Side-chain swaps in a minibinder against ADP-ribosylation factor

The target, a eukaryotic ADP-ribosylation factor: MGILMTGLDAAGKTTILYKLRLGEVVTTIPTIGFNVETVEYKNILFRCWDVGGPDKIRPLWRHYYTDTSCIIFVVDSNDRYRLPQVVEEMNTLLREDRMRHLPLLVFANKQDLPWAMTVNEVKENLGLEEVGRGRPWLIQGTSAATGDGLYEGLDWLSQILQKS

The starting design, a 75-residue minibinder: DLTIAERYRIAKAEFGVELGKELAVAAIVLRDARSGVSQAPPNSRRVRRARRFIRRHRRPYRRFVRRLRRVARAR

A model of the two together, with the target as the first chain:
Amino acid sequence: MGILMTGLDAAGKTTILYKLRLGEVVTTIPTIGFNVETVEYKNILFRCWDVGGPDKIRPLWRHYYTDTSCIIFVVDSNDRYRLPQVVEEMNTLLREDRMRHLPLLVFANKQDLPWAMTVNEVKENLGLEEVGRGRPWLIQGTSAATGDGLYEGLDWLSQILQKS
Amino acid sequence: DLTIAERYRIAKAEFGVELGKELAVAAIVLRDARSGVSQAPPNSRRVRRARRFIRRHRRPYRRFVRRLRRVARAR
């Protein structure tokens, strides 16, 4: 059972991993130039990496898709000007055959910042109603800095995975 | 009134992934600057970069903005 947590750099993914305190975070430094952070907890494997980067790195992500049961996509709610890139990377990932029907949890992260977009603004600006057709999905407001919203999102995901 | 996803989808379809991303960002930055949004102050690095980008890509940008207006009116 594997959870893919991804998103653009600086969205707060590593902070979320540490805040969840699920286990020891192990950083793999592959010779191929992209890093995977992993946490194993009770036979669940969290794998975390940044989307984006050179096209030649993207085929290497497929190595991890076989074990993936669901996707957490982390978004910086305080940076609307990177949202076009988020849309591109999210759509590219979710069009992969292996990813197409997997449950999707979106963390609208950094809600603690005073100018962050609301959860609804993030949902609308990413087009999540369209992205979510044909799969279970949820958007959850979070702050990795405080921990707010993280366990609510994971509770939803746990319920979805138990029903499959 | 178009969402960021809708704006990017339009830009990608006409101009491809890389130019489409930059056009979508420039349009949003300048909209926010005209509207007084605090994240896009008029003299900011972000607004200067968007204006510099537009000077280099005036024709594609004008086409993109006109297309956004037509799509917004059709809704």

The site lay mainly on target helices, around Arg80 to Glu88 and Glu124 to Glu130, with Trp115 in a nearby loop. The binder's first helix met target Pro84, Val87, Glu88 and Asn125. Its second helix ran past Glu88, Gln85 and Pro84 to Tyr81, the following loop reached Trp115, and its third helix also touched Tyr81. Throughout, residue numbers above 75 belong to the target and the rest to the binder.

All structures and binding effects here were computed, and none has been tested by experiment. Each mutant was made from the running best and compared with it.

The first mutant, p.Arg46Pro, was much less likely to bind, by the model. Arg46, in the third helix, had rested against target Tyr81, and without it the binder found no reliable placement. Proline lacks both arginine's reach and the backbone NH that helices use for hydrogen bonding, so the contact or the helix may have suffered.

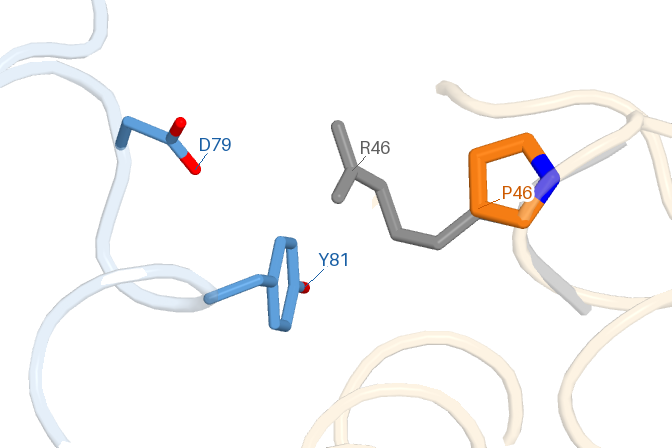
The p.Arg46Pro swap laid onto the earlier pose near Asp79 and Tyr81, with the old side chain gray, the new one orange and target residues blue. Throughout, dashed lines are the polar contacts of just the one model drawn; only those that persist from model to model count as bonds in the text.

Together, p.Ile4Val, p.Lys21Gln and p.Ile28Leu were predicted to impair binding. Ile4, in the first helix, had touched target Leu83, Pro84 and Asn125, but the binder shifted and the shorter valine met Arg80 instead. In the second helix, residue 21 moved from Gln85 to Pro84, while Leu28 stayed on Tyr81. New contacts formed elsewhere, but Ala5 lost its backbone hydrogen bond to Asn125. A loosened first helix was a plausible cause, though no single swap could be blamed.

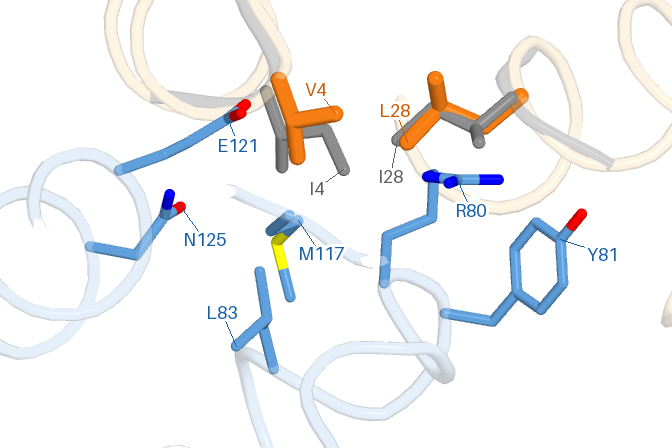
The p.Ile4Val and p.Ile28Leu swaps near Arg80, Tyr81, Leu83 and Asn125, with the old binder laid onto the new pose.

For p.Ala72Glu, the predicted effect was positive, and this mutant became the running best. Neither side chain at this fourth-helix position made steady contact with the target. Elsewhere, Ser38 gained contact with target Trp115, and Arg31 no longer sat close to the like charge of Arg80. Glutamate might have suited the arginine-rich helix, but the contacts gave no direct explanation.

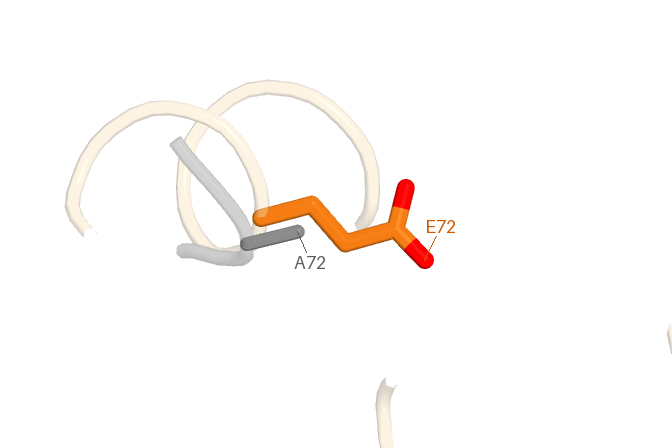
The p.Ala72Glu swap, with no target residue near enough to draw.

Combining p.Ala5Lys, p.Asp32Glu and p.Arg46Val made binding far less likely, by the model, and left the docking uncertain. Ala5 had nestled against target Val87 and Leu126, where a long, charged lysine probably fitted poorly. Asp32, in the second helix, had hydrogen-bonded to Tyr81, which Arg46 also touched. Lengthening one and shortening the other could have disturbed that patch too.

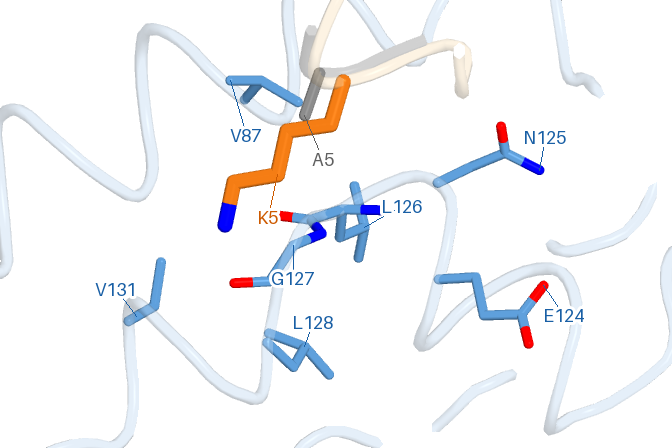
The p.Ala5Lys swap laid onto the earlier pose, near target Val87, Asn125 and Leu126.

The p.Arg46Pro swap was tried again, now alongside Glu72, and its predicted effect was strongly negative. Once more, a dependable pose gave way when proline replaced the arginine lying against Tyr81. The distant glutamate did not compensate.

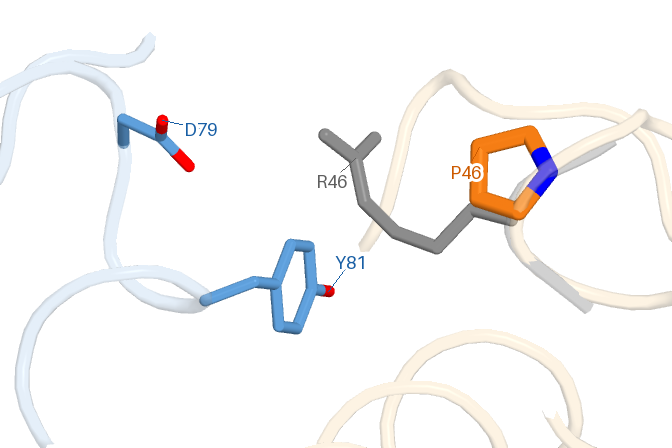
The p.Arg46Pro swap in the Glu72 design, laid onto the earlier pose near target Asp79 and Tyr81.

A mutant carrying p.Tyr8Gln, p.Lys12Leu and p.Arg46Glu was predicted to impair binding severely, and could not be placed with confidence. In the first helix, Tyr8 had covered target Pro84 and Val87 and hydrogen-bonded to Glu88, while Lys12 formed a salt bridge with that same glutamate. The swaps removed the ring and the positive charge, and reversed the charge beside Tyr81. Any of these changes could have contributed.

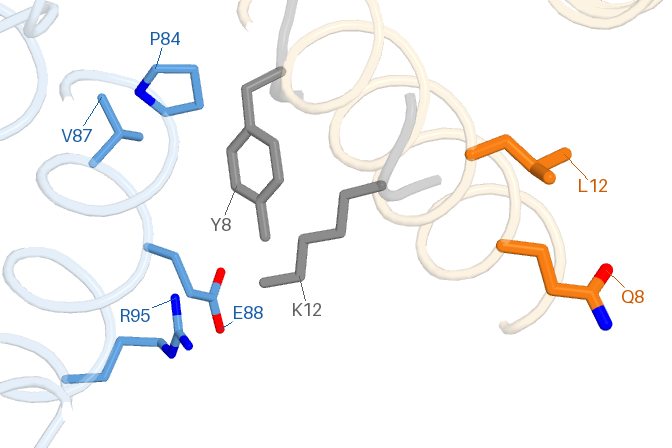
The p.Tyr8Gln and p.Lys12Leu swaps laid onto the earlier pose, near target Pro84, Val87, Glu88 and Arg95.

With p.Ser38Trp, the binder was much less likely to bind, by the model. The small loop serine had touched target Trp115, whereas the mutant had no well-defined pose. Aromatic rings can stack favorably, but this spot may have lacked room for another indole.

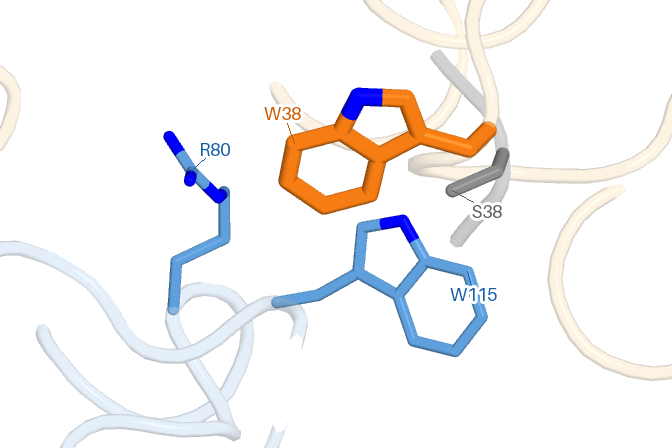
The p.Ser38Trp swap laid onto the earlier pose, near target Arg80 and Trp115.

Next door, p.Gln39Leu had a large negative predicted effect. Gln39 had lain against target Trp115 and hydrogen-bonded to its backbone. Leucine kept the contact and added Tyr81, but its hydrocarbon side chain could not make the bond, and Arg31 again approached Arg80. The extra nonpolar contact apparently did not repay those costs.

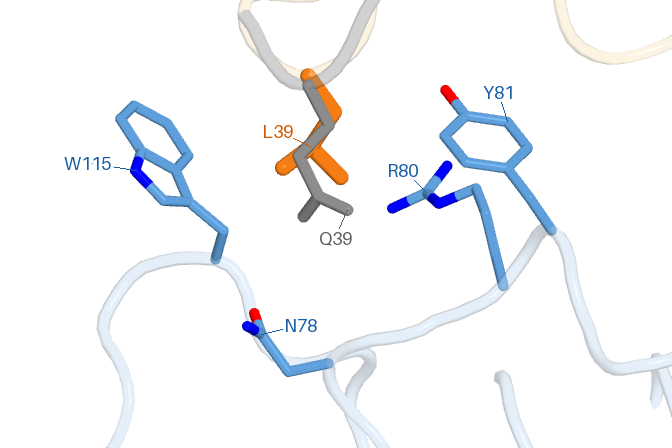
The p.Gln39Leu swap among target Asn78, Arg80, Tyr81 and Trp115.

The p.Val17Glu swap was predicted to impair binding sharply. Val17, in the second helix, had sat against target Glu88, and the mutant lacked a convincing pose. Bringing one carboxylate up to another probably caused repulsion where a neutral side chain had fitted.

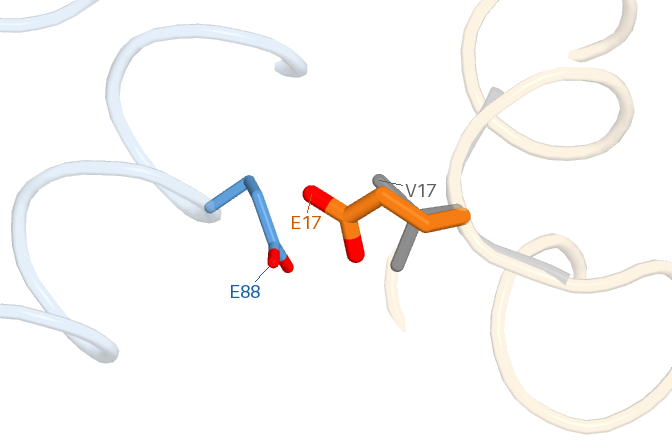
The p.Val17Glu swap laid onto the earlier pose, beside target Glu88.

By the model, p.Val25Thr made the binder more likely to bind, and it was carried forward with Glu72. Val25, in the second helix, had leaned on target Pro84, while threonine only grazed Pro84 and Tyr81. Threonine has nearly valine's shape, with a hydroxyl replacing a methyl, which might have suited a partly exposed position. The lighter contact did not itself explain the gain.

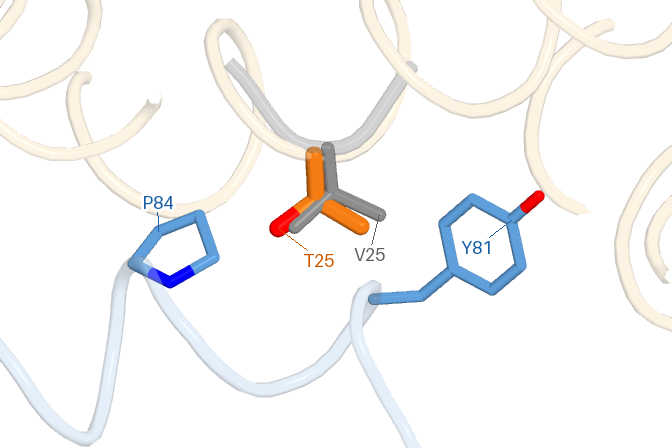
The p.Val25Thr swap near target Tyr81 and Pro84.

For p.Lys12Arg, the predicted effect was about neutral, so Lys12 stayed. Arginine preserved the salt bridge to target Glu88 and lay more fully against it, but remained near the positive Arg95. Either basic side chain seemed to strike a similar balance of attraction and repulsion.

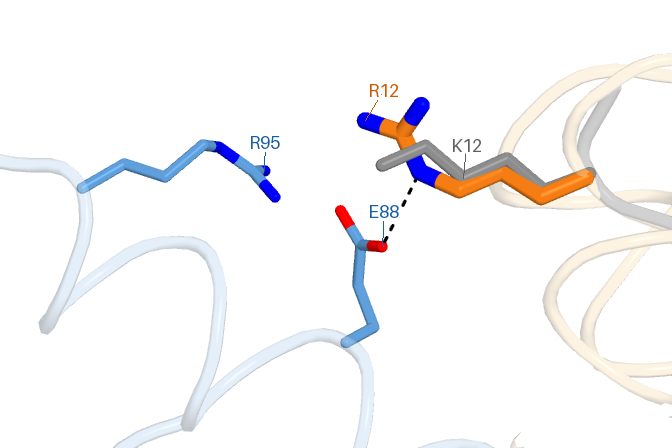
The p.Lys12Arg swap near target Glu88 and Arg95.

The mutant with p.Arg9Ile, p.Val29Arg and p.Asp32Glu was far less likely to bind, by the model, and its placement was unreliable. Isoleucine could not replace the salt bridge from first-helix Arg9 to target Glu130. In the second helix, Val29 and Asp32 had both touched Tyr81, and longer side chains may have crowded the ring. These effects could not be separated.

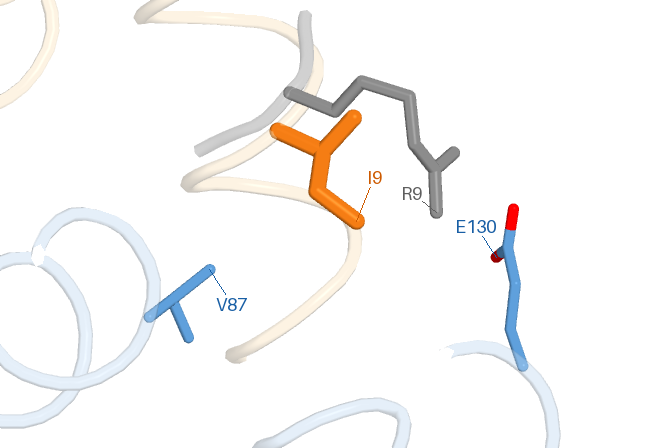
The p.Arg9Ile swap laid onto the earlier pose, near target Val87 and Glu130.

The p.Ser38Thr swap left predicted binding essentially unchanged and was not kept. Threonine touched target Trp115 just as serine had. Set beside the tryptophan mutant, this suggested that the loop could accept an extra methyl but not a bulky ring system.

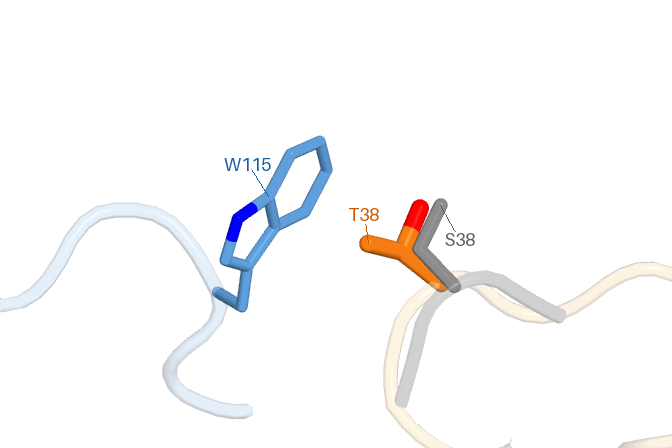
The p.Ser38Thr swap beside target Trp115.

On its own, p.Ala5Arg was predicted to impair binding greatly, and no trustworthy pose emerged. Alanine's methyl had fitted against target Val87 and Leu126 while its backbone hydrogen-bonded to that of Asn125. So close an approach probably left no space for arginine, a reading consistent with the earlier mutant containing Lys5.

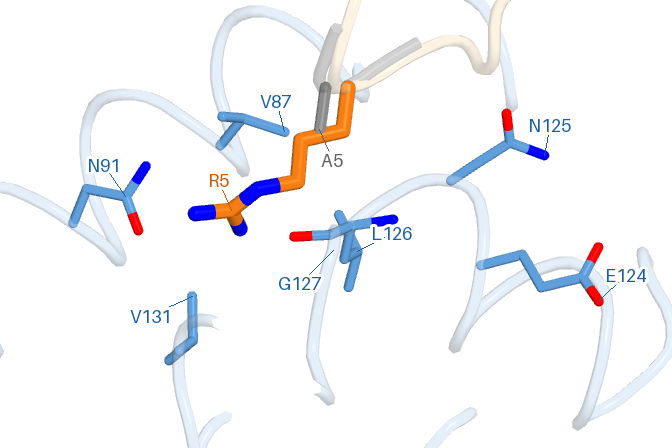
The p.Ala5Arg swap laid onto the earlier pose, near target Val87, Asn91, Asn125 and Leu126.

The predicted effect of p.Val17Pro was strongly negative. Valine's contact with target Glu88 dwindled to a faint touch, and proline may also have strained the second helix. Together with the glutamate mutant, this suggested a need for a side chain that neither repelled Glu88 nor disturbed the backbone.

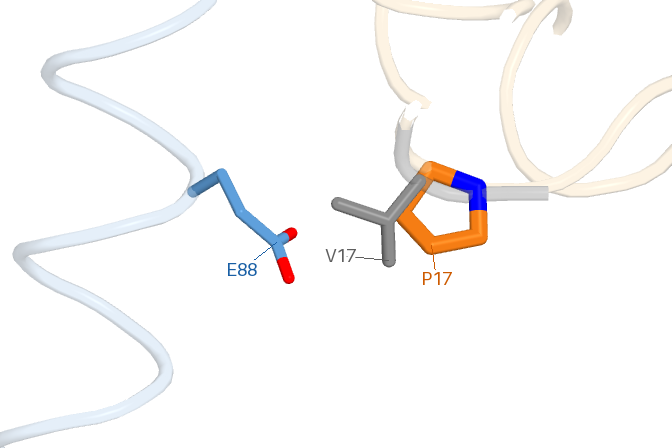
The p.Val17Pro swap beside target Glu88.

With p.Tyr8Phe, binding was less likely, by the model. The ring still covered target Pro84, Val87 and Glu88, but the hydrogen bond to Glu88 was gone. Because the two residues differ only by a hydroxyl, this was fairly direct evidence that the bond contributed.

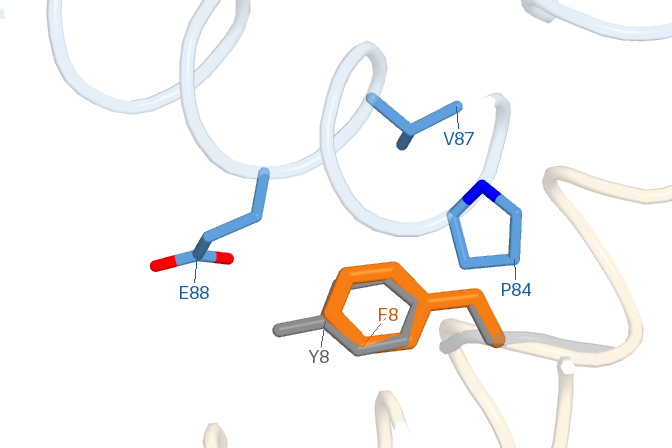
The p.Tyr8Phe swap near target Pro84, Val87 and Glu88.

The combination of p.Lys21Ile, p.Ser38Pro and p.Asn43Met was predicted to improve binding and became the running best. Lys21 had touched target Gln85, and isoleucine reached Pro84 as well. Pro38 stayed against Trp115, which gained Pro41 as a neighbor as Gln39 left it. In the third helix, Met43 met Tyr81, where asparagine had made no lasting contact. Broader nonpolar coverage plausibly helped, but no swap could take the credit alone.

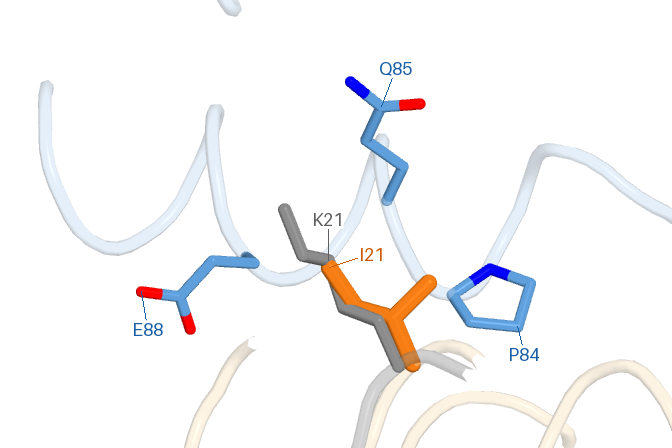
The p.Lys21Ile swap near target Pro84, Gln85 and Glu88.

That mutant was the best overall, carrying p.Lys21Ile, p.Val25Thr, p.Ser38Pro, p.Asn43Met and p.Ala72Glu. It had a confidently modeled interface and was predicted to be far more likely to bind than the starting design.

Its sequence: DLTIAERYRIAKAEFGVELGIELATAAIVLRDARSGVPQAPPMSRRVRRARRFIRRHRRPYRRFVRRLRRVERAR

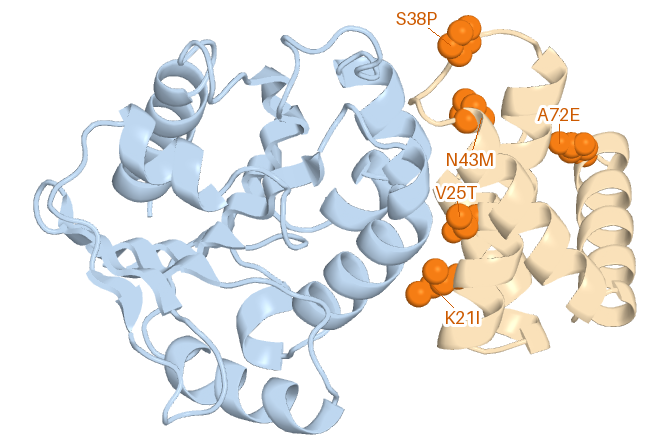
The whole final complex, with the target pale blue, the binder pale orange and side chains that differ from the start as orange spheres.

For this target, the predictions favored a closely seated first helix, with Ile4 against Leu83 and Pro84, a small Ala5 against Val87 and Leu126, and backbone hydrogen bonds to Asn125. Target Glu88 was well served by the hydroxyl of Tyr8, lysine or arginine at 12, and valine at 17. Ile21 and Ala24 covered Pro84, with threonine preferred to valine at 25. Ile28, Val29 and Met43 gave Tyr81 nonpolar neighbors, joined by Asp32 and Arg46. Trp115 suited a compact residue at 38, while position 39 favored glutamine, which finally hydrogen-bonded to Arg80. The predictions argued against long, charged side chains at 5, an acid at 17, proline at 17 or 46, tryptophan at 38, and trading the hydrogen bonds at 8 or 39 for purely nonpolar contact.